Biochemist: The target is a Uma2 family endonuclease from Cyanobacteriota, or possibly one domain of it: MRWVTMTSAQRLTFEDYLNFDNGSDQRFELVDGELRELPPESELNDWIALALRDLFIQIIHRRLVRLHTCEVQVPVLKPGDPANRFPDVVVLRPEHLEQTKRRLTITFDALPPKLVVKVVSPGDRNRDRDYERKRQQYAARGISEYWLVDPQTRAIVVLQLERNGYIEVGRFQESEPIQSPELGSLTITANQIMATDRLDEDA

The starting design is a 78-residue minibinder: MKEEIKNIDEFIKEVIEILKKTDLDSILIYTQLRAFAKAFIKSKNKELQIKFYSKQFLKQYGDEMLKAFELLVKKLEK

The two are predicted to dock like this:
Amino acid sequence: MRWVTMTSAQRLTFEDYLNFDNGSDQRFELVDGELRELPPESELNDWIALALRDLFIQIIHRRLVRLHTCEVQVPVLKPGDPANRFPDVVVLRPEHLEQTKRRLTITFDALPPKLVVKVVSPGDRNRDRDYERKRQQYAARGISEYWLVDPQTRAIVVLQLERNGYIEVGRFQESEPIQSPELGSLTITANQIMATDRLDEDA
Amino acid sequence: MKEEIKNIDEFIKEVIEILKKTDLDSILIYTQLRAFAKAFIKSKNKELQIKFYSKQFLKQYGDEMLKAFELLVKKLEK
Repeated sequence: MRWVTMTSAQRLTFEDYLNFDNGSDQRFELVDGELRELPPESELNDWIALALRDLFIQIIHRRLVRLHTCEVQVPVLKPGDPANRFPDVVVLRPEHLEQTKRRLTITFDALPPKLVVKVVSPGDRNRDRDYERKRQQYAARGISEYWLVDPQTRAIVVLQLERNGYIEVGRFQESEPIQSPELGSLTITANQIMATDRLDEDA
Repeated sequence: MKEEIKNIDEFIKEVIEILKKTDLDSILIYTQLRAFAKAFIKSKNKELQIKFYSKQFLKQYGDEMLKAFELLVKKLEK
């Protein structure tokens, strides 16, 4: 009896990945031709993303506001960069609805999403080089507006894509109405996004 | 096909060389122009792609980039 070792690792293209990943509930990033499984989202990040979605759908059609199951194809700028990302919130354009009927993936043959949001986790800014890679990839994808929602500082940072990358065009705290180049003056505030409406707070 | 993509990449590099005489970031511009070209070739609504990227490139980079973009669109339409 002989053991046969399968050692051939085929490097996947993004098209290969799309064709092999039918119906999976797992989220993967394609990194250097190999799939990397993403960990589950933290409860806090998921809760904040849901809170923001609930606020956004009051002013944006609900079909255009998507969460971390919306996949965005991004340029690979250097080795180790994923070819795809899952922002915590994605605001779509109406044109995206037809293209994503089968799979909620914004590929390169579509327009960039209107804006994307990242909920900042503890350590992201200090220990996660992926934070900076993500920022540069979104800039290269041509996403004109990028939000950083930071529960540690309780701030909403709005970044706008300029000629040398993203610049901070607003930082909003407490009851300050958020200003968005893409969405305009909002009634949405940092307090609303980060409010804790817990069922048993004060128990 | 592949030969069309190679010609497009060479044309984009020529456009970037012209833009290097300005204060534009050629790495970011190259990546965005290449992404546009790939999207445009596959798009079922090419007019939408032109309108969107014309507005974005004008806002992001100014008139010099818009001129370069218009040359790229002419190349891609052939």

Where do they meet?

Structural biologist: The binder's second and third helices cover target residues including Leu111, Pro112, Ala139 and Ala140, and reach the target loop around Arg163. Every structure and outcome here is computed; none is measured.

Biochemist: Binder Gln32, in helix 2, rests on target Ala140. Might Gln32Arg be expected to bind more poorly?

Structural biologist: No, it should bind better, and becomes the current lead. Arg32 still touches Ala140, while the backbones of binder Asp23 and Asp25 gain hydrogen bonds to target Asn164. Binder Gln60 loses target Glu162, so the benefit may come from a shifted fit.

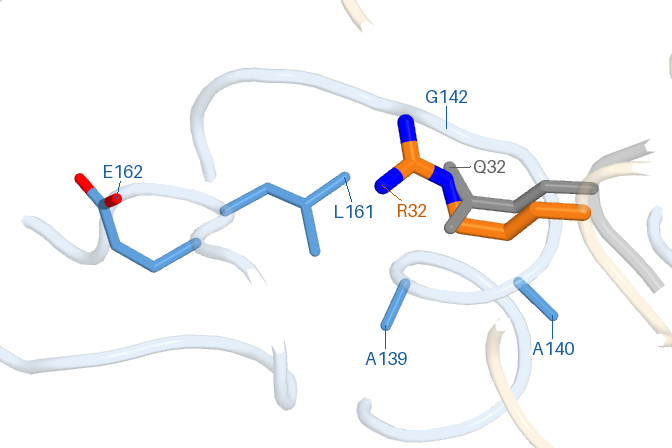
Gln32Arg near target Ala140 and Leu161, with the old side chain gray, the new one orange and target residues blue. Dashes in these pictures mark polar contacts in a single prediction; the text follows the consensus of the predictions, so the two can differ.

Biochemist: Gln60, in helix 3, hydrogen-bonds to the backbone of target Leu161. Is Gln60Glu a weaker or stronger partner?

Structural biologist: Far weaker, it appears, with no reliable placement on the target. Glutamate cannot donate a hydrogen bond as the amide can, which may explain it.

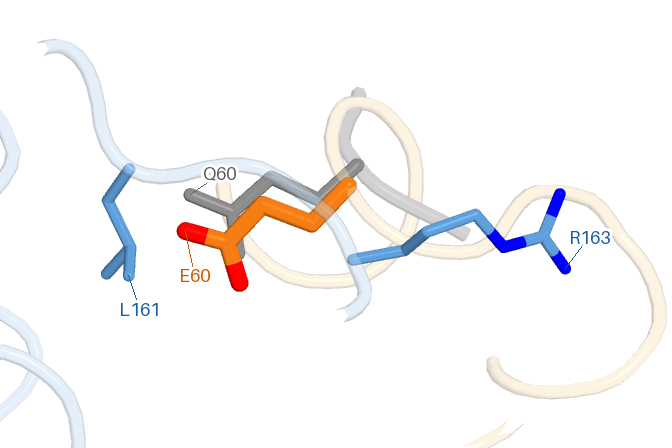
Gln60Glu beside target Leu161 and Arg163.

Biochemist: Gln49, also in helix 3, bonds to target Asp109's backbone. Where does Gln49Met stand against the current lead?

Structural biologist: About level in predicted binding, so Gln49 stays. Methionine only grazes target Phe108, Asp109 and Leu111, suggesting that the hydrogen bond is dispensable.

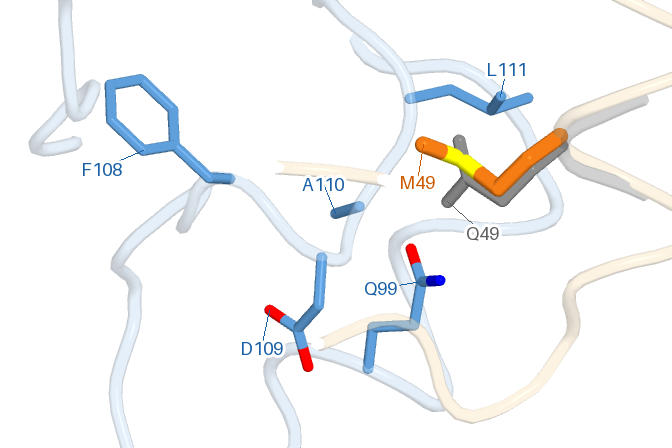
Gln49Met near target Phe108, Asp109 and Leu111.

Biochemist: Ala39, in helix 2, brushes target Phe108 and Asp109. Should we expect poorer binding from Ala39Asn?

Structural biologist: Yes, poorer binding is expected. Asn39 lies against Phe108, but binder Lys38 loses that ring and binder Tyr53 loses target Pro112 and Arg141. Asparagine may be too bulky here.

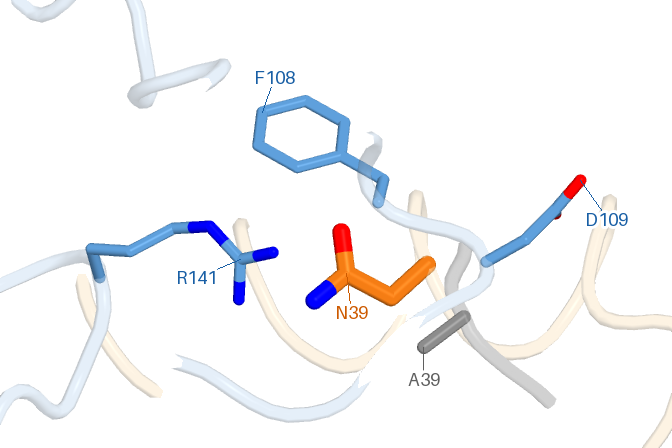
Ala39Asn beside target Phe108 and Asp109.

Biochemist: That Tyr53, in helix 3, sits on Pro112 and hydrogen-bonds to Arg141. Does Tyr53Val weaken or strengthen binding?

Structural biologist: It is predicted to weaken it greatly, leaving the binding position uncertain. Valine has neither the ring nor the hydroxyl, so it probably serves neither partner.

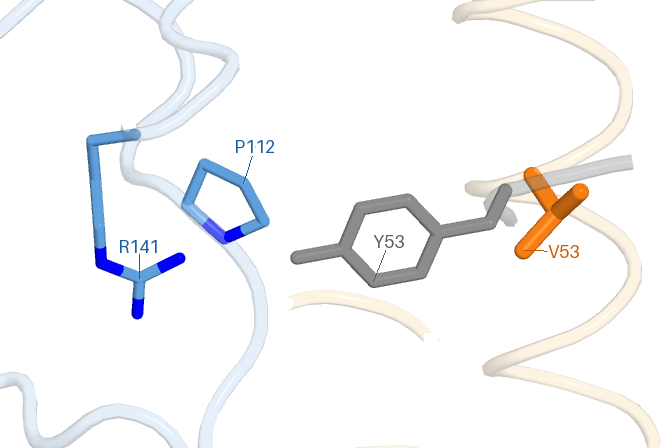
Tyr53Val laid onto the earlier design's pose, near target Pro112 and Arg141.

Biochemist: Leu28, in helix 2, nestles against target Ala139, Ala140 and Asn164. How does Leu28Lys compare?

Structural biologist: It falls behind in the predictions, with no convincing pose. Placing a charge against two alanines is probably costly.

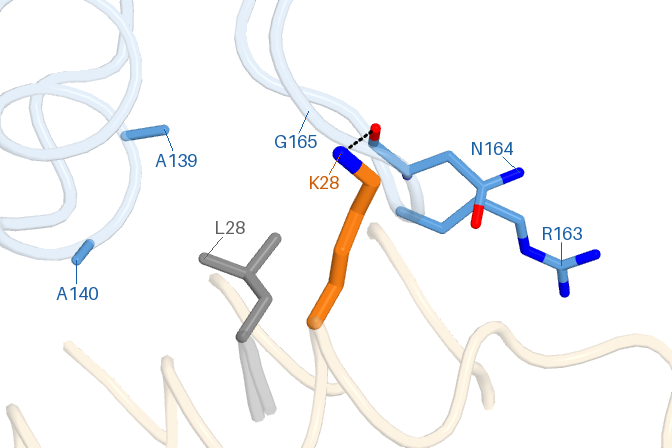
Leu28Lys near target Ala139, Ala140 and Asn164.

Biochemist: Leu48, in helix 3, touches target Glu95 and Leu111. Might Leu48Phe bind less well?

Structural biologist: Yes, much poorer binding is expected, and no dependable complex emerges. Both residues are hydrophobic, so the rigid ring's size or shape is the likely problem.

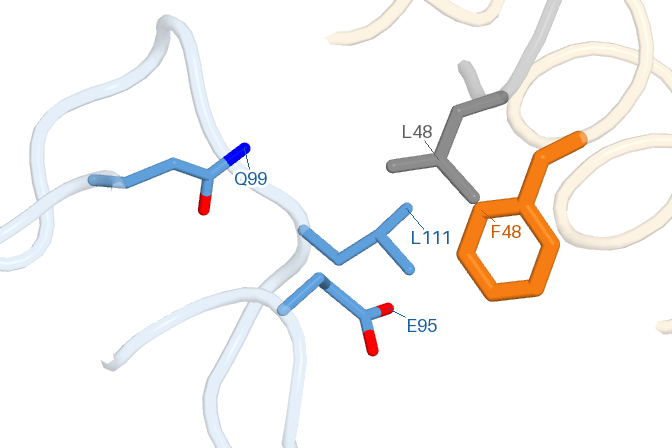
Leu48Phe beside target Glu95 and Leu111.

Biochemist: Ala39Ser comes with Lys55Glu. Ala39 skims target Phe108 and Asp109, while Lys55, in helix 3, has no lasting target contact. Weaker or stronger?

Structural biologist: Stronger, it appears, and both changes enter the current lead. Ser39 hydrogen-bonds to Phe108's backbone and Glu55 makes no steady contact, while the binder's loop loses its links to target Arg163 and Asn164. Serine may fit where asparagine crowds, but neither change can be credited alone.

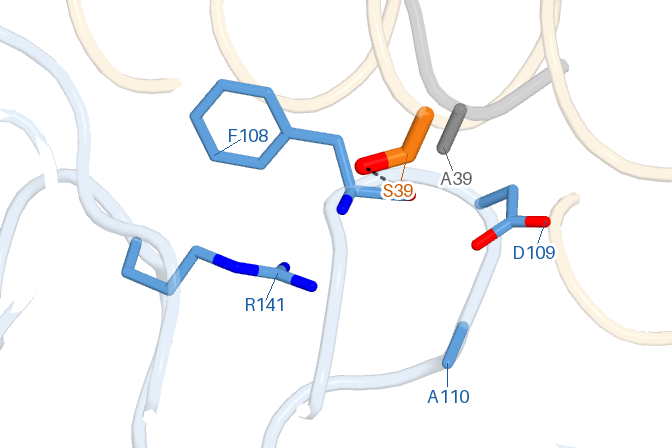
Ala39Ser near target Phe108 and Asp109.

Biochemist: Ala35, in helix 2, only just reaches target Pro75 and Ala140. Where does Ala35Asn stand?

Structural biologist: Ahead in predicted binding, and it is kept. Asn35 lies against target Pro75, Ala140 and Arg141, hydrogen-bonding to the backbone of the last two. It seems to fill a gap lined with polar backbone atoms.

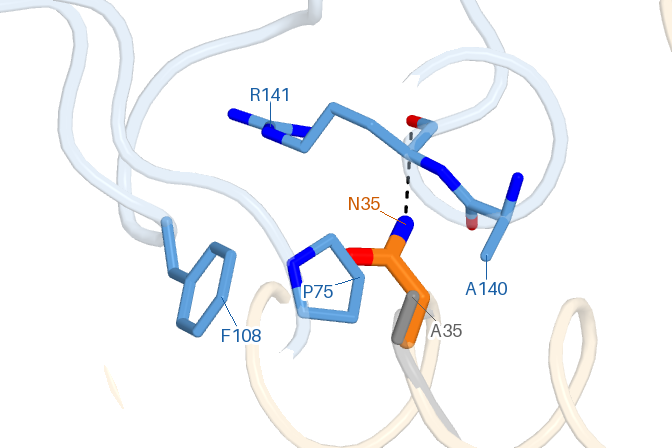
Ala35Asn among target Pro75, Ala140 and Arg141.

Biochemist: Phe11, in helix 1, has no regular contact with the target. Would Phe11Leu be expected to bind more poorly?

Structural biologist: No, binding should be similar, and Phe11 stays. Leucine is likewise off the interface, which is presumably why.

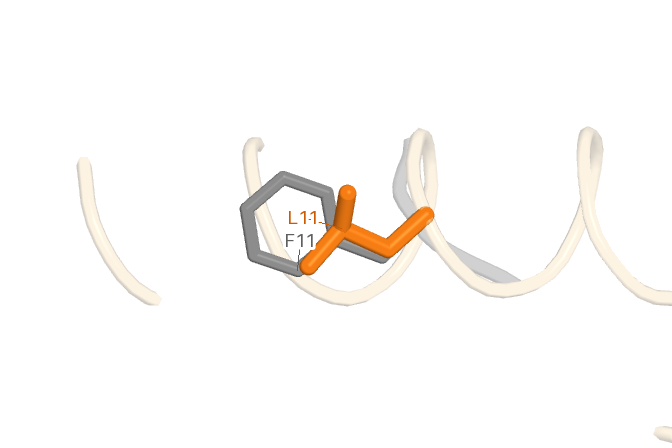
Phe11Leu, with no target residue close enough to draw.

Biochemist: Tyr61, in helix 3, leans on target Arg163 and bonds to its backbone. Is Tyr61Arg a weaker or stronger partner?

Structural biologist: Much weaker, it appears, and its placement becomes unreliable. Trading an aromatic ring for a positive charge beside another arginine probably costs packing and adds repulsion.

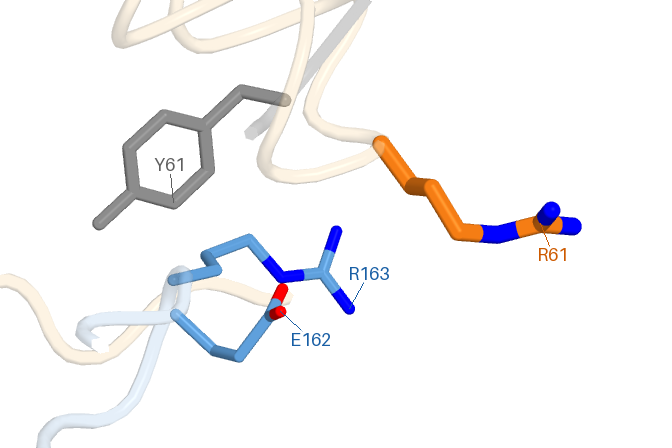
Tyr61Arg near target Glu162 and Arg163.

Biochemist: Lys38, in helix 2, lies against target Phe108. How does Lys38Ile compare with the current lead?

Structural biologist: It is predicted to be ahead, and carries forward. Ile38 keeps that contact, and an uncharged hydrophobic side chain likely suits the ring better. Binder Leu24 and Asp25 also regain target Arg163 and Asn164.

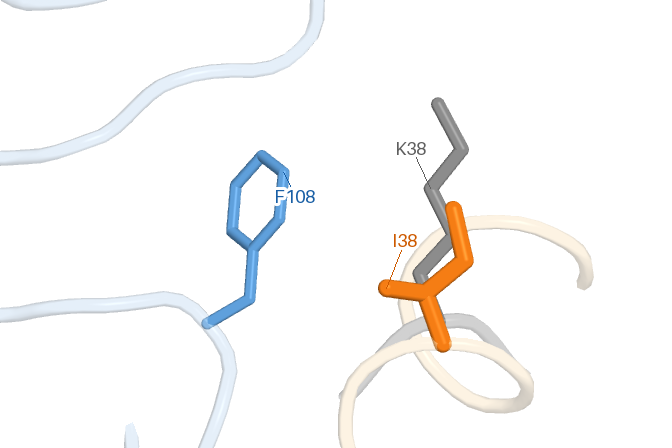
Lys38Ile beside target Phe108.

Biochemist: Gln56, in helix 3, hydrogen-bonds to target Ser144 and the Gly142 backbone, while Tyr61 holds target Arg163. Might Gln56Arg with Tyr61Phe bind more poorly?

Structural biologist: Yes, far poorer binding is expected. Arg56 keeps Ser144 and forms a salt bridge with target Glu182, but loses Gly142 and approaches the like charge of target Arg93. Phe61 still contacts Arg163, though without a hydroxyl to bond with. Either change could be responsible.

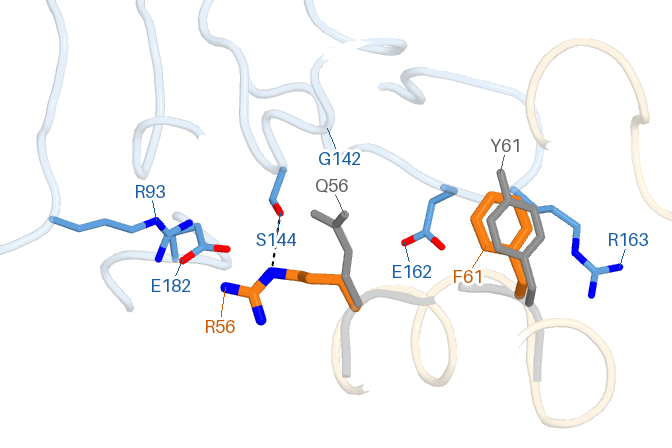
Gln56Arg and Tyr61Phe near target Arg93, Ser144, Arg163 and Glu182.

Biochemist: In helix 2, Thr31 touches target Leu77, and Arg32 touches target Ala140. Is Thr31Val with Arg32His weaker or stronger?

Structural biologist: Far weaker, it appears, with no trustworthy pose. Valine removes a hydroxyl and histidine shortens the reach, but their effects cannot be separated.

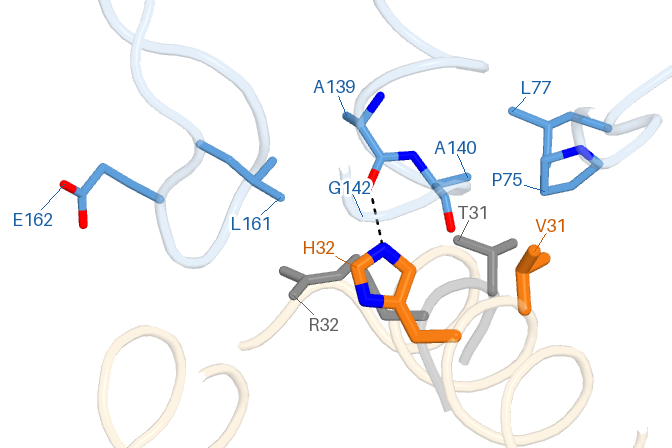
Thr31Val and Arg32His near target Leu77 and Ala140.

Biochemist: Leu24, in the loop before helix 2, rests on target Arg163. Where does Leu24Phe stand?

Structural biologist: Ahead in predicted binding, so it is kept. Phe24 touches the same arginine. An aromatic face may suit that flat, charged group, though the contacts alone don't explain the gain.

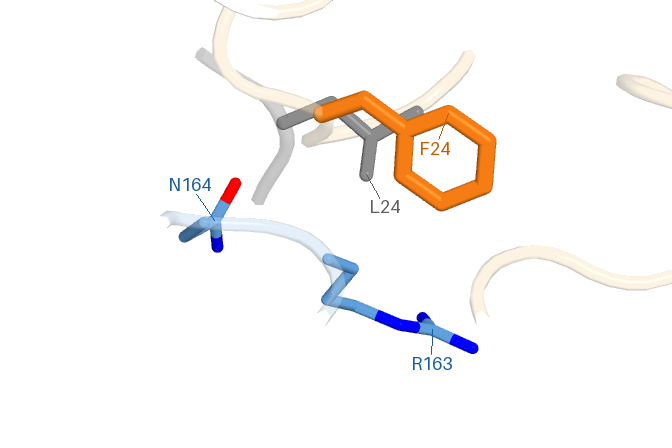
Leu24Phe near target Arg163 and Asn164.

Biochemist: Which design is best overall?

Structural biologist: That variant, which combines Leu24Phe, Gln32Arg, Ala35Asn, Lys38Ile, Ala39Ser and Lys55Glu. It is predicted to bind far better than the start, with a confidently modelled interface: MKEEIKNIDEFIKEVIEILKKTDFDSILIYTRLRNFAISFIKSKNKELQIKFYSEQFLKQYGDEMLKAFELLVKKLEK

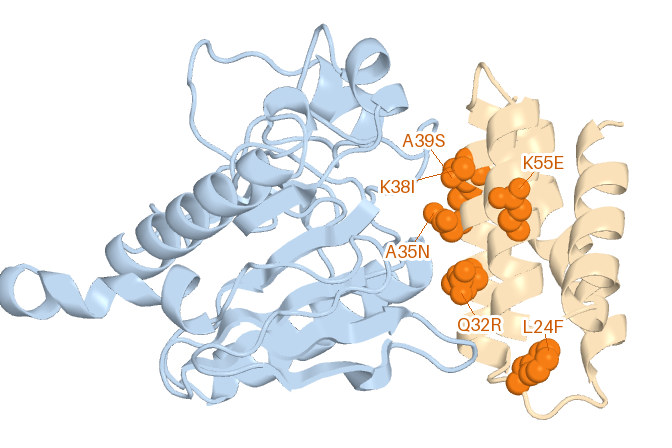
The final complex, with the target pale blue, the binder pale orange and side chains that differ from the start as orange spheres.

Biochemist: What does this target want from a binder?

Structural biologist: The predictions favor hydrophobic packing combined with hydrogen bonds to the target's backbone. For packing, they favor binder Leu28 on target Ala139, Ile38 on Phe108, Leu48 on Leu111, Tyr53 on Pro112, and Phe24 and Tyr61 on Arg163. Binder Phe52 also covers target Leu111 and Pro112, though no variant tests it.

Among polar residues, they favor binder Arg32 over glutamine, and Asn35 and Gln60 as backbone partners. Ser39 and Gln56 probably help too, but the evidence comes from paired changes. Positions 11 and 49 tolerate the replacements tried.

They disfavor lysine at binder position 28, asparagine at 39, phenylalanine at 48, valine at 53, glutamate at 60 and arginine at 61, along with the pairs Gln56Arg with Tyr61Phe and Thr31Val with Arg32His.